# Tuning a minibinder against a viral histone-like protein

The target is the viral histone-like protein from Anaeromyxobacter.

Target sequence: MTQAQFFQAVAEGSQVSKVDVRQVFQAIEQIVTKSLKKEGKIPLGGLGAVKLVDRKARMGRNPATGEQIKIPARTAIKITPAKALKDAFNKKAKK

Starting binder sequence: SPHYEASPEAVEMIVERAEDRLAEGFAMVREGGDSDPALERRGRRMMGDALADYAEDILKALNQ

Predicted structure:
Amino acid sequence: MTQAQFFQAVAEGSQVSKVDVRQVFQAIEQIVTKSLKKEGKIPLGGLGAVKLVDRKARMGRNPATGEQIKIPARTAIKITPAKALKDAFNKKAKK
Amino acid sequence: SPHYEASPEAVEMIVERAEDRLAEGFAMVREGGDSDPALERRGRRMMGDALADYAEDILKALNQ
Repeated sequence: MTQAQFFQAVAEGSQVSKVDVRQVFQAIEQIVTKSLKKEGKIPLGGLGAVKLVDRKARMGRNPATGEQIKIPARTAIKITPAKALKDAFNKKAKK
Repeated sequence: SPHYEASPEAVEMIVERAEDRLAEGFAMVREGGDSDPALERRGRRMMGDALADYAEDILKALNQ
């Protein structure tokens, strides 16, 4: 999928021009980054919500050799789809 | 089959792909910061693309 395809789909669904959709989405990119940095989460309305989950660095073992290894800290993302989306997929599956 | 594309399993696959891409982009944003603005911009773009793909994949699956 390309960004142009996404903007076209949003324009068709919203009756807003593709140029305006691009400008709105540029603002969304900045807001999502800022909110995740500041609050660790952001609601996406009908698409659900996004949140950070931090995983701390720890020591583990290589299961094949038993050798101790360092597992680095990392940040993971969790997306919770909205219930309405899950329900829509269940309806669609009945066809 | 058409039912496969609109299944709960399809939602899980779409979500997992988006989660991985968002995490990668956010790591680039944090590593870049003010000291490497180009890396931060790339990370923001990756996050935006991940959300765009997430929304489009959902929309396409529902319209099939």

All structures and binding outcomes here are computed predictions, not measurements.

## 1. E19W

Binder Glu19, in the first helix, rests against target Ile77, Lys78 and Ile79 and hydrogen-bonds to the Ile79 backbone. What happens with tryptophan in its place?

Result: Predicted binding is far weaker, and the starting design remains the baseline. The variant cannot be placed reliably on the target. Tryptophan probably forfeits the backbone hydrogen bond and is hard to fit against this strand.

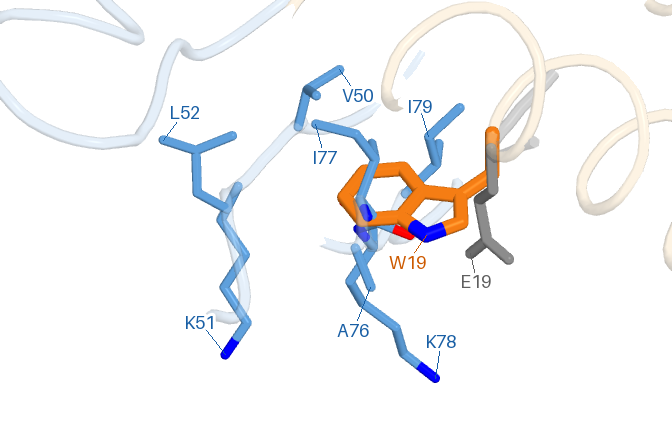
E19W laid onto the earlier design's pose, with the old side chain gray, the new one orange and target residues, including Ile77, Lys78 and Ile79, blue. Dashes in these pictures mark polar contacts in a single prediction; only those that persist from model to model count as bonds in the text.

## 2. A55M+E56M

In the binder's second helix, Ala55 touches target Leu47, and Glu56 touches target Met1 and Phe6. How do two methionines fare here?

Result: Predicted binding is about the same, so the baseline stays. Binder Met55 meets target Phe6 and Leu47, while Met56 meets target Thr2, Gln3 and Phe6. Binder Leu22, Ala52 and Tyr54 each give up some packing, which may offset the gains.

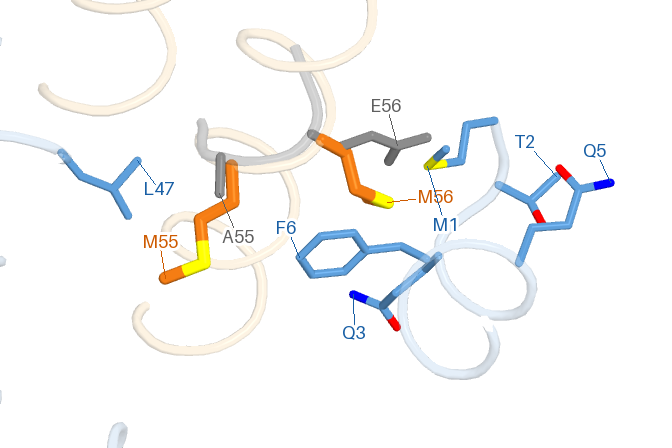
A55M+E56M with target Met1, Thr2, Gln3, Phe6 and Leu47.

## 3. A23T+E56M

Binder Ala23 lies against target Ile77, and binder Glu56 against target Met1 and Phe6. What if the methionine at 56 comes with a threonine at 23?

Result: The pair is predicted to boost binding and becomes the baseline. Binder Thr23 touches target Ala76 and hydrogen-bonds to the Ile77 backbone, while Met56 contacts target Gln3 and Phe6. Binder Glu19 also gains a salt bridge to target Lys78. A hydroxyl plausibly suits the strand's exposed backbone, though neither replacement is tested alone.

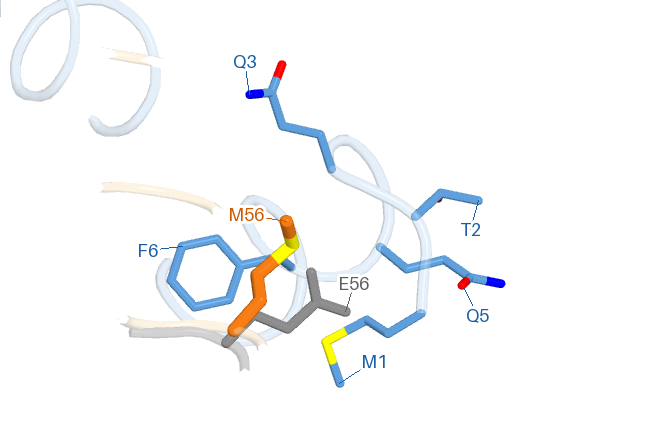
E56M with target Met1, Gln3 and Phe6.

## 4. F26Y+A38D

Binder Phe26 sits among target Leu36, Lys37, Leu52 and Ile77, whereas binder Ala38 makes no lasting contact. Do an added hydroxyl and an added negative charge matter?

Result: Both are predicted to be tolerated, with no real gain, and neither is kept. Binder Tyr26 trades target Leu36 for Thr75, and binder Arg30 loses its hydrogen bond to that threonine. Binder Asp38 stays off the interface. The ring seems to exchange partners for no net benefit.

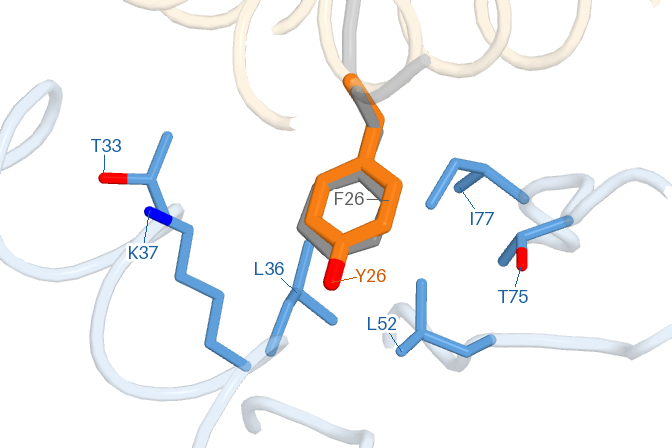
F26Y with target Leu36, Lys37, Leu52, Thr75 and Ile77.

## 5. L22W

Binder Leu22 nestles against target Ile77 and Ile79. How does this nonpolar patch respond to a much larger side chain?

Result: The replacement is predicted to diminish binding and is dropped. Binder Trp22 keeps both contacts and adds target Val32 and Val50. However, binder Glu19 loses its packing against target Ile77 and its salt bridge to Lys78, and binder Val29 leaves target Thr33. The bulky ring probably displaces its neighbours.

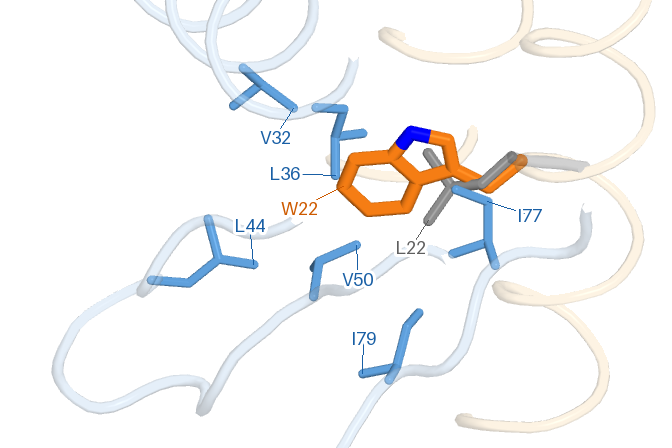
L22W with target Val32, Val50, Ile77 and Ile79.

## 6. V11L

Early in the first helix, binder Val11 touches target Pro81 and Phe89. What does the extra carbon of leucine do?

Result: This variant is a better predicted binder, and V11L joins the baseline. Binder Leu11 holds both contacts and extends to target Lys86, while binder Ile14 now meets target Phe89. The longer side chain likely fills the space beside this target helix more completely.

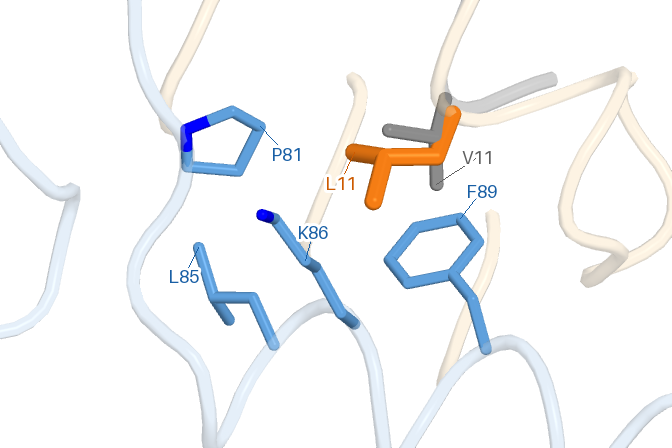
V11L with target Pro81, Leu85, Lys86 and Phe89.

## 7. E19L+I58W

Binder Glu19 lies along target Ile77 to Ile79, with its salt bridge and backbone hydrogen bond. Binder Ile58 touches target Leu85 and Phe89. What follows from leucine at the first site and tryptophan at the second?

Result: The pair is predicted to be severely damaging and is discarded. No dependable bound arrangement emerges. Leucine cannot make glutamate's polar bonds, and tryptophan may crowd the target helix, so either could be responsible.

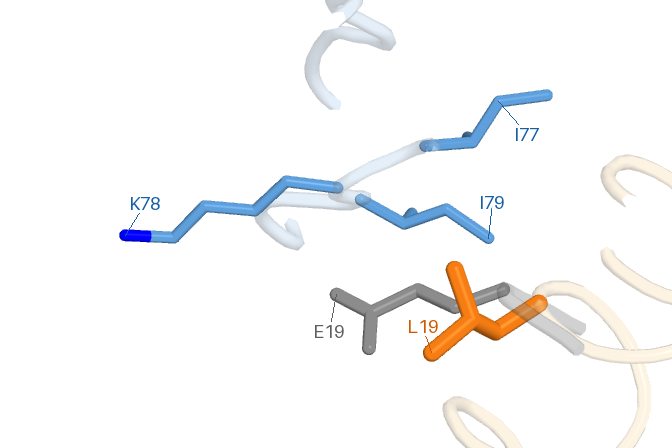
E19L with target Ile77, Lys78 and Ile79.

## 8. A6F+A55Y

In the baseline, binder Ala6 sits in a loop against target Phe89 and Lys92, and binder Ala55 touches target Phe6 and Leu47. How do aromatic rings compare with these small side chains?

Result: Predicted binding is weaker, so both alanines stay. The binder's new Phe6 finds no additional partner. Its Tyr55 adds target Phe25, but binder Ala52 loses target Phe6 and binder Leu62 loses target Ala88. One or both rings may keep the second helix from settling closely.

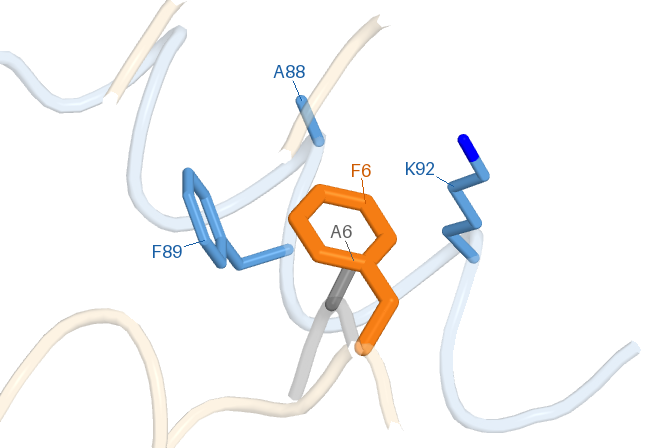
A6F with target Ala88, Phe89 and Lys92.

## 9. R44M

Binder Arg44, in the second helix, leans on target Thr33. Does exchanging it for uncharged methionine make a difference?

Result: The replacement is computed to be neutral and is not adopted. Binder Met44 touches target Gln30 as well as Thr33, and binder Ala52 picks up target Phe25. This contact apparently does not depend on a positive charge.

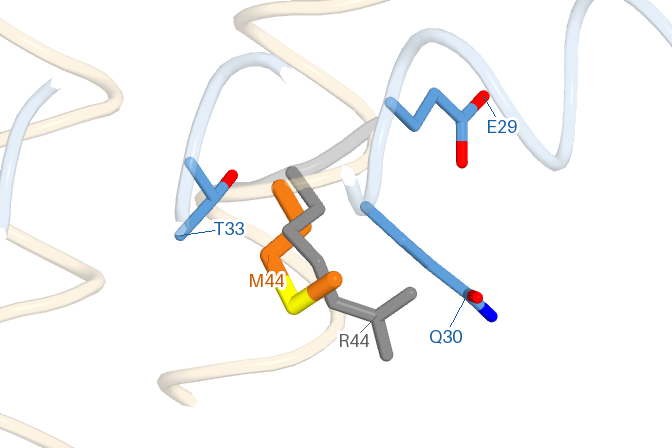
R44M with target Glu29, Gln30 and Thr33.

## 10. F26M+A52L

Binder Phe26 contacts target Leu36, Lys37, Leu52 and Ile77, and binder Ala52 contacts target Phe6. What is the effect of slimming one and enlarging the other?

Result: Predicted binding hardly moves, and the baseline holds. Binder Leu52 spreads over target Gln3, Phe6, Phe7 and Phe25. Meanwhile, binder Met26 misses target Ile77, Glu40 loses its salt bridge to target Lys37, and Met56 leaves target Met1. Gains and losses may cancel.

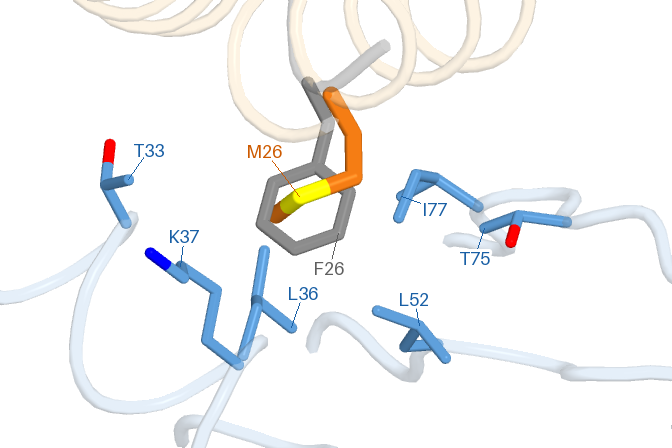
F26M with target Leu36, Lys37, Leu52 and Ile77.

## 11. D49E+L51F

In the binder's second helix, Asp49 only grazes target Gln3, and Leu51 rests on target Val32. What if each grows while keeping its general chemistry?

Result: The variant is a poorer predicted binder and is set aside. Binder Phe51 adds target Leu44 and Val50, but Glu49 finds no stable partner. Binder Met56 loses target Met1, and binder Gln64 loses its backbone hydrogen bond to target Lys92. The added bulk may shift the helix, although the two replacements cannot be judged separately.

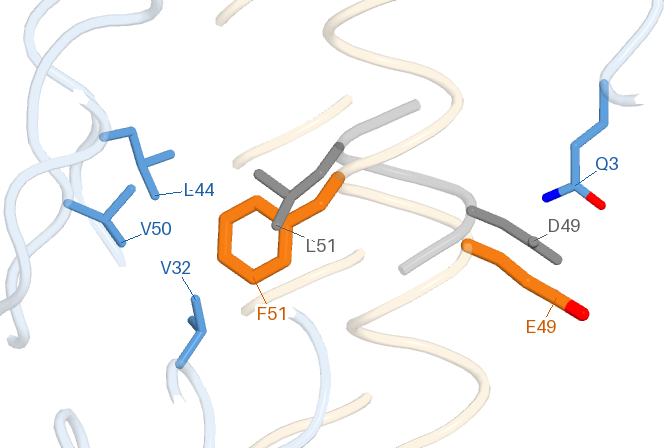
D49E+L51F with target Gln3, Val32, Leu44 and Val50.

## 12. R21K+F26Y

Binder Arg21 has no persistent target contact, while binder Phe26 touches target Leu36, Lys37, Leu52 and Ile77. How does tyrosine at 26 behave alongside lysine at 21?

Result: Predicted binding is essentially unchanged, and the pair is not retained. Binder Lys21 stays clear of the target. Binder Tyr26 again swaps target Leu36 for Thr75, and binder Arg30 again loses its hydrogen bond. The repetition suggests that either ring serves about equally well.

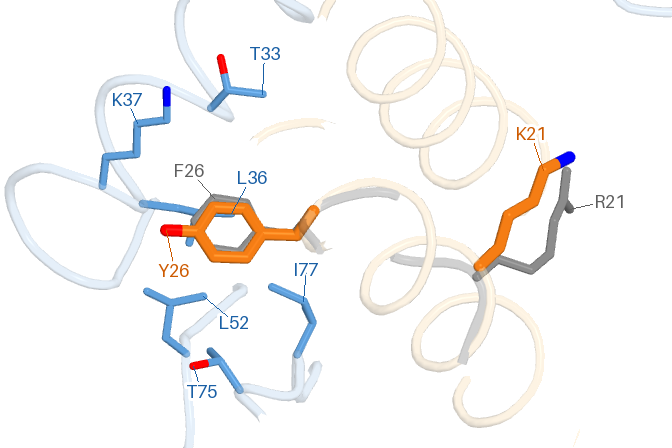
R21K+F26Y with target Leu36, Lys37, Leu52, Thr75 and Ile77.

## 13. R45Q+Q64S

Binder Arg45 brushes target Gln3 and Glu29, and the binder's terminal Gln64 makes a backbone hydrogen bond to target Lys92. What do smaller polar residues change?

Result: They are predicted to be tolerated without benefit, leaving the baseline as it is. Binder Gln45 makes the same glancing contacts, and Ser64 keeps the hydrogen bond. A bond made through the backbone presumably depends little on the side chain.

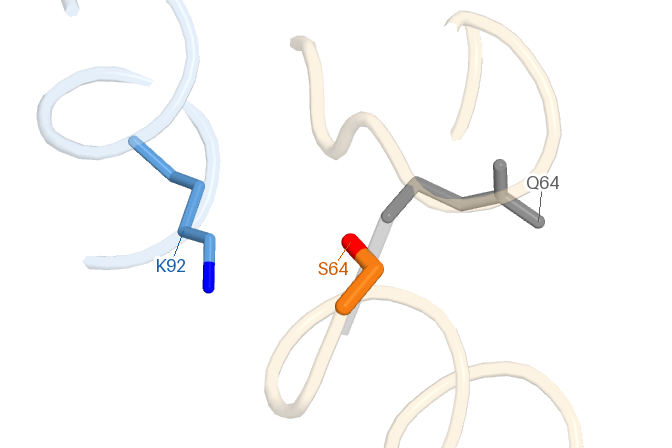
Q64S with target Lys92.

## 14. L22F+Y54R

Binder Leu22 touches target Ile77 and Ile79. Binder Tyr54 lies against target Leu47 and Ile79 and hydrogen-bonds to the Leu47 backbone. How do phenylalanine and arginine perform in these roles?

Result: The combination is computed to be highly unfavorable and is rejected. Its position on the target is too uncertain to assign contacts. Arginine likely brings charge into a nonpolar patch, and phenylalanine may crowd it, but their shares of the loss are unknown.

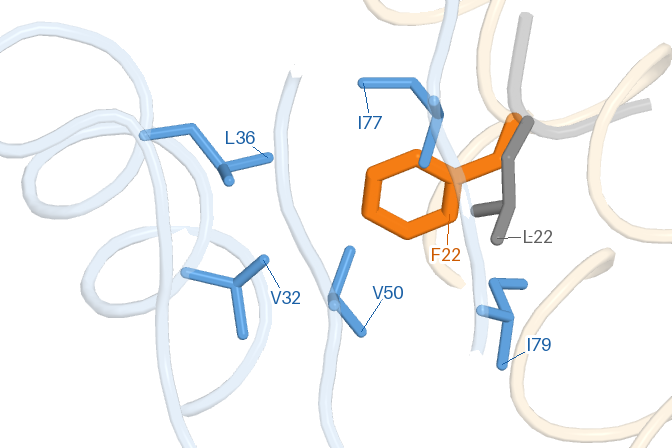
L22F with target Val32, Val50, Ile77 and Ile79.

## 15. R44M+A52T

Binder Arg44 touches target Thr33, and binder Ala52 touches target Phe6. What happens when methionine at 44 is paired with threonine at 52?

Result: The variant is a comparable predicted binder, so the baseline stands. Binder Met44 contacts target Gln30 and Thr33, and Thr52 reaches target Gln3, Phe6 and Phe7. The contacts do not explain why this wider coverage brings no gain.

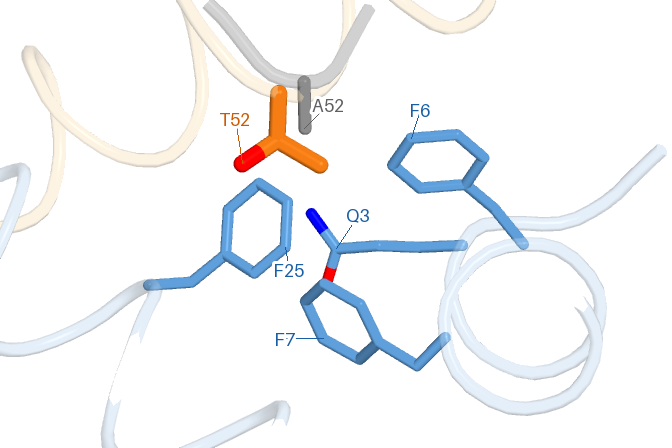
A52T with target Gln3, Phe6, Phe7 and Phe25.

## 16. L22R

Binder Leu22 faces target Ile77 and Ile79. What does a long, positively charged side chain do here as the sole replacement?

Result: It is predicted to diminish binding sharply, and leucine stays. Binder Arg22 retains only target Ile77. Although binder Val15 picks up target Ile79, binder Val29 and Arg44 lose target Thr33, and Leu51 loses target Val32. Burying a charge among nonpolar residues is costly and probably loosens both binder helices.

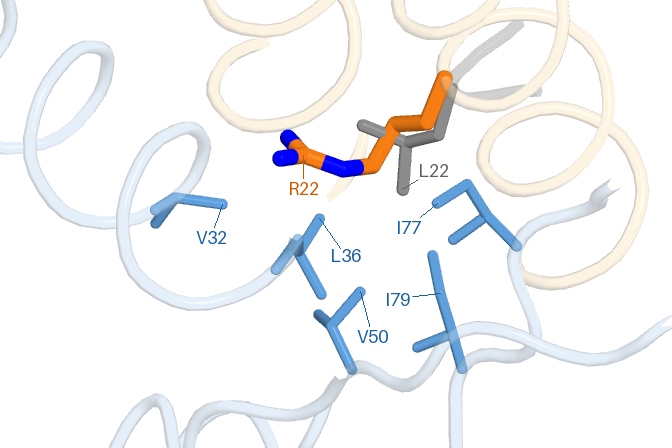
L22R with target Val32, Leu36, Val50, Ile77 and Ile79.

## 17. L22A+L62Y

Binder Leu22 contacts target Ile77 and Ile79. Binder Leu62 touches target Ala88 and Phe89 and makes a backbone hydrogen bond to Lys92. What comes of shrinking the first and making the second aromatic?

Result: Predicted binding stays roughly level, and neither replacement is carried forward. Binder Ala22 keeps only target Ile77, while binder Val15 takes up target Ile79. Binder Tyr62 adds packing against target Lys92, but binder Ile14 and Gln64 lose contacts. Position 22 may accept a smaller residue more readily than a larger one, unless Tyr62 is masking a loss.

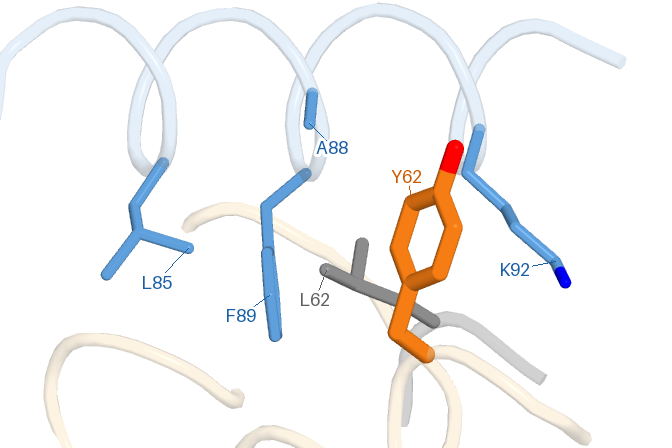
L62Y with target Ala88, Phe89 and Lys92.

## 18. R17K+A55M

Binder Arg17 has no regular partner on the target, and binder Ala55 touches target Phe6 and Leu47. Do lysine and methionine shift the balance?

Result: The pair is computed to be about neutral and is left out. Binder Lys17 remains off the interface. Binder Met55 adds target Phe25, and target Phe6 gains binder Leu59 while losing binder Ala52. As in variant 2, the packing seems to be redistributed without improving.

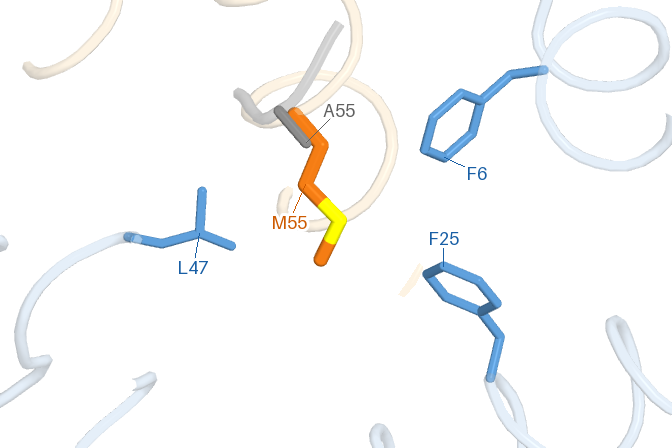
A55M with target Phe6, Phe25 and Leu47.

## 19. A52T+L59Y

Binder Ala52 touches target Phe6, while binder Leu59, two turns along the helix, makes no sustained contact. How do threonine and tyrosine fare together?

Result: Predicted binding is stronger, and both replacements are kept. Binder Thr52 contacts target Gln3, Phe6, Phe7 and Phe25, and Tyr59 reaches target Met1 and Phe6. Binder Asp53 also gains a hydrogen bond to target Gln3. Since A52T brings no gain in variant 15, the benefit may come from Tyr59 or from the two together covering the target's N-terminal region.

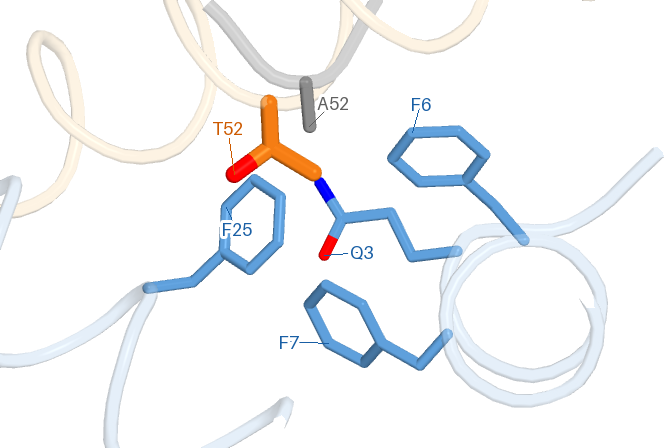
A52T with target Gln3, Phe6, Phe7 and Phe25.

## The resulting design and its lessons

The best design is variant 19, which carries V11L+A23T+A52T+E56M+L59Y. It is a far better predicted binder than the start, and its interface is modelled with confidence.

Final binder sequence: SPHYEASPEALEMIVERAEDRLTEGFAMVREGGDSDPALERRGRRMMGDALTDYAMDIYKALNQ

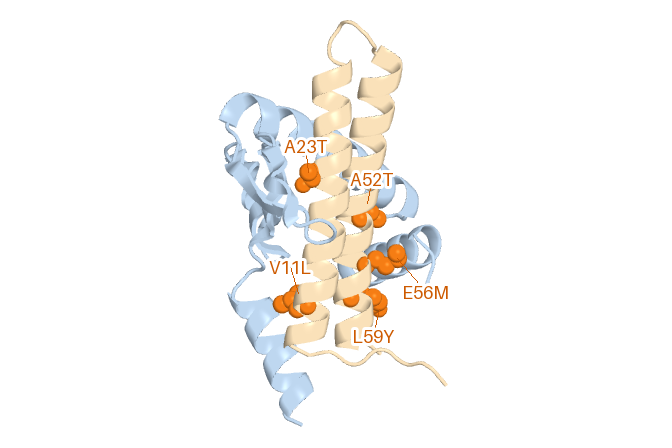
The whole final complex, with the target pale blue, the binder pale orange and side chains that differ from the start as orange spheres.

Along the target strand from Ala76 to Ile79, the predictions favor hydrogen bonds to the backbone combined with nonpolar packing. Binder Glu19 and Thr23 supply the bonds, and both variants lacking Glu19 are far poorer predicted binders. Binder position 22 suits a modest nonpolar residue such as leucine. Position 26 suits a larger one, with phenylalanine, tyrosine and methionine all appearing acceptable.

Around target Pro81 and Phe89, the predictions favor aliphatic side chains: leucine over valine at binder position 11, alongside Ile14, Ile58 and Leu62. Around target Met1, Gln3 and Phe6, they favor binder Thr52, Met56 and Tyr59 as a set, with no need for more than alanine at 55. Binder Tyr54 offers both a ring for target Leu47 and Ile79 and a hydrogen bond to the Leu47 backbone. Binder positions 17, 21, 38, 44, 45 and 64 appear tolerant of the replacements tried.

The predictions argue against tryptophan at binder position 19 and against tryptophan or arginine at 22. Paired variants also suggest caution with arginine at 54 and with large rings at 6, 51, 55 or 58. Extra reach is not predicted to be enough on its own, as bulky side chains here often gain contacts while other binder residues lose theirs.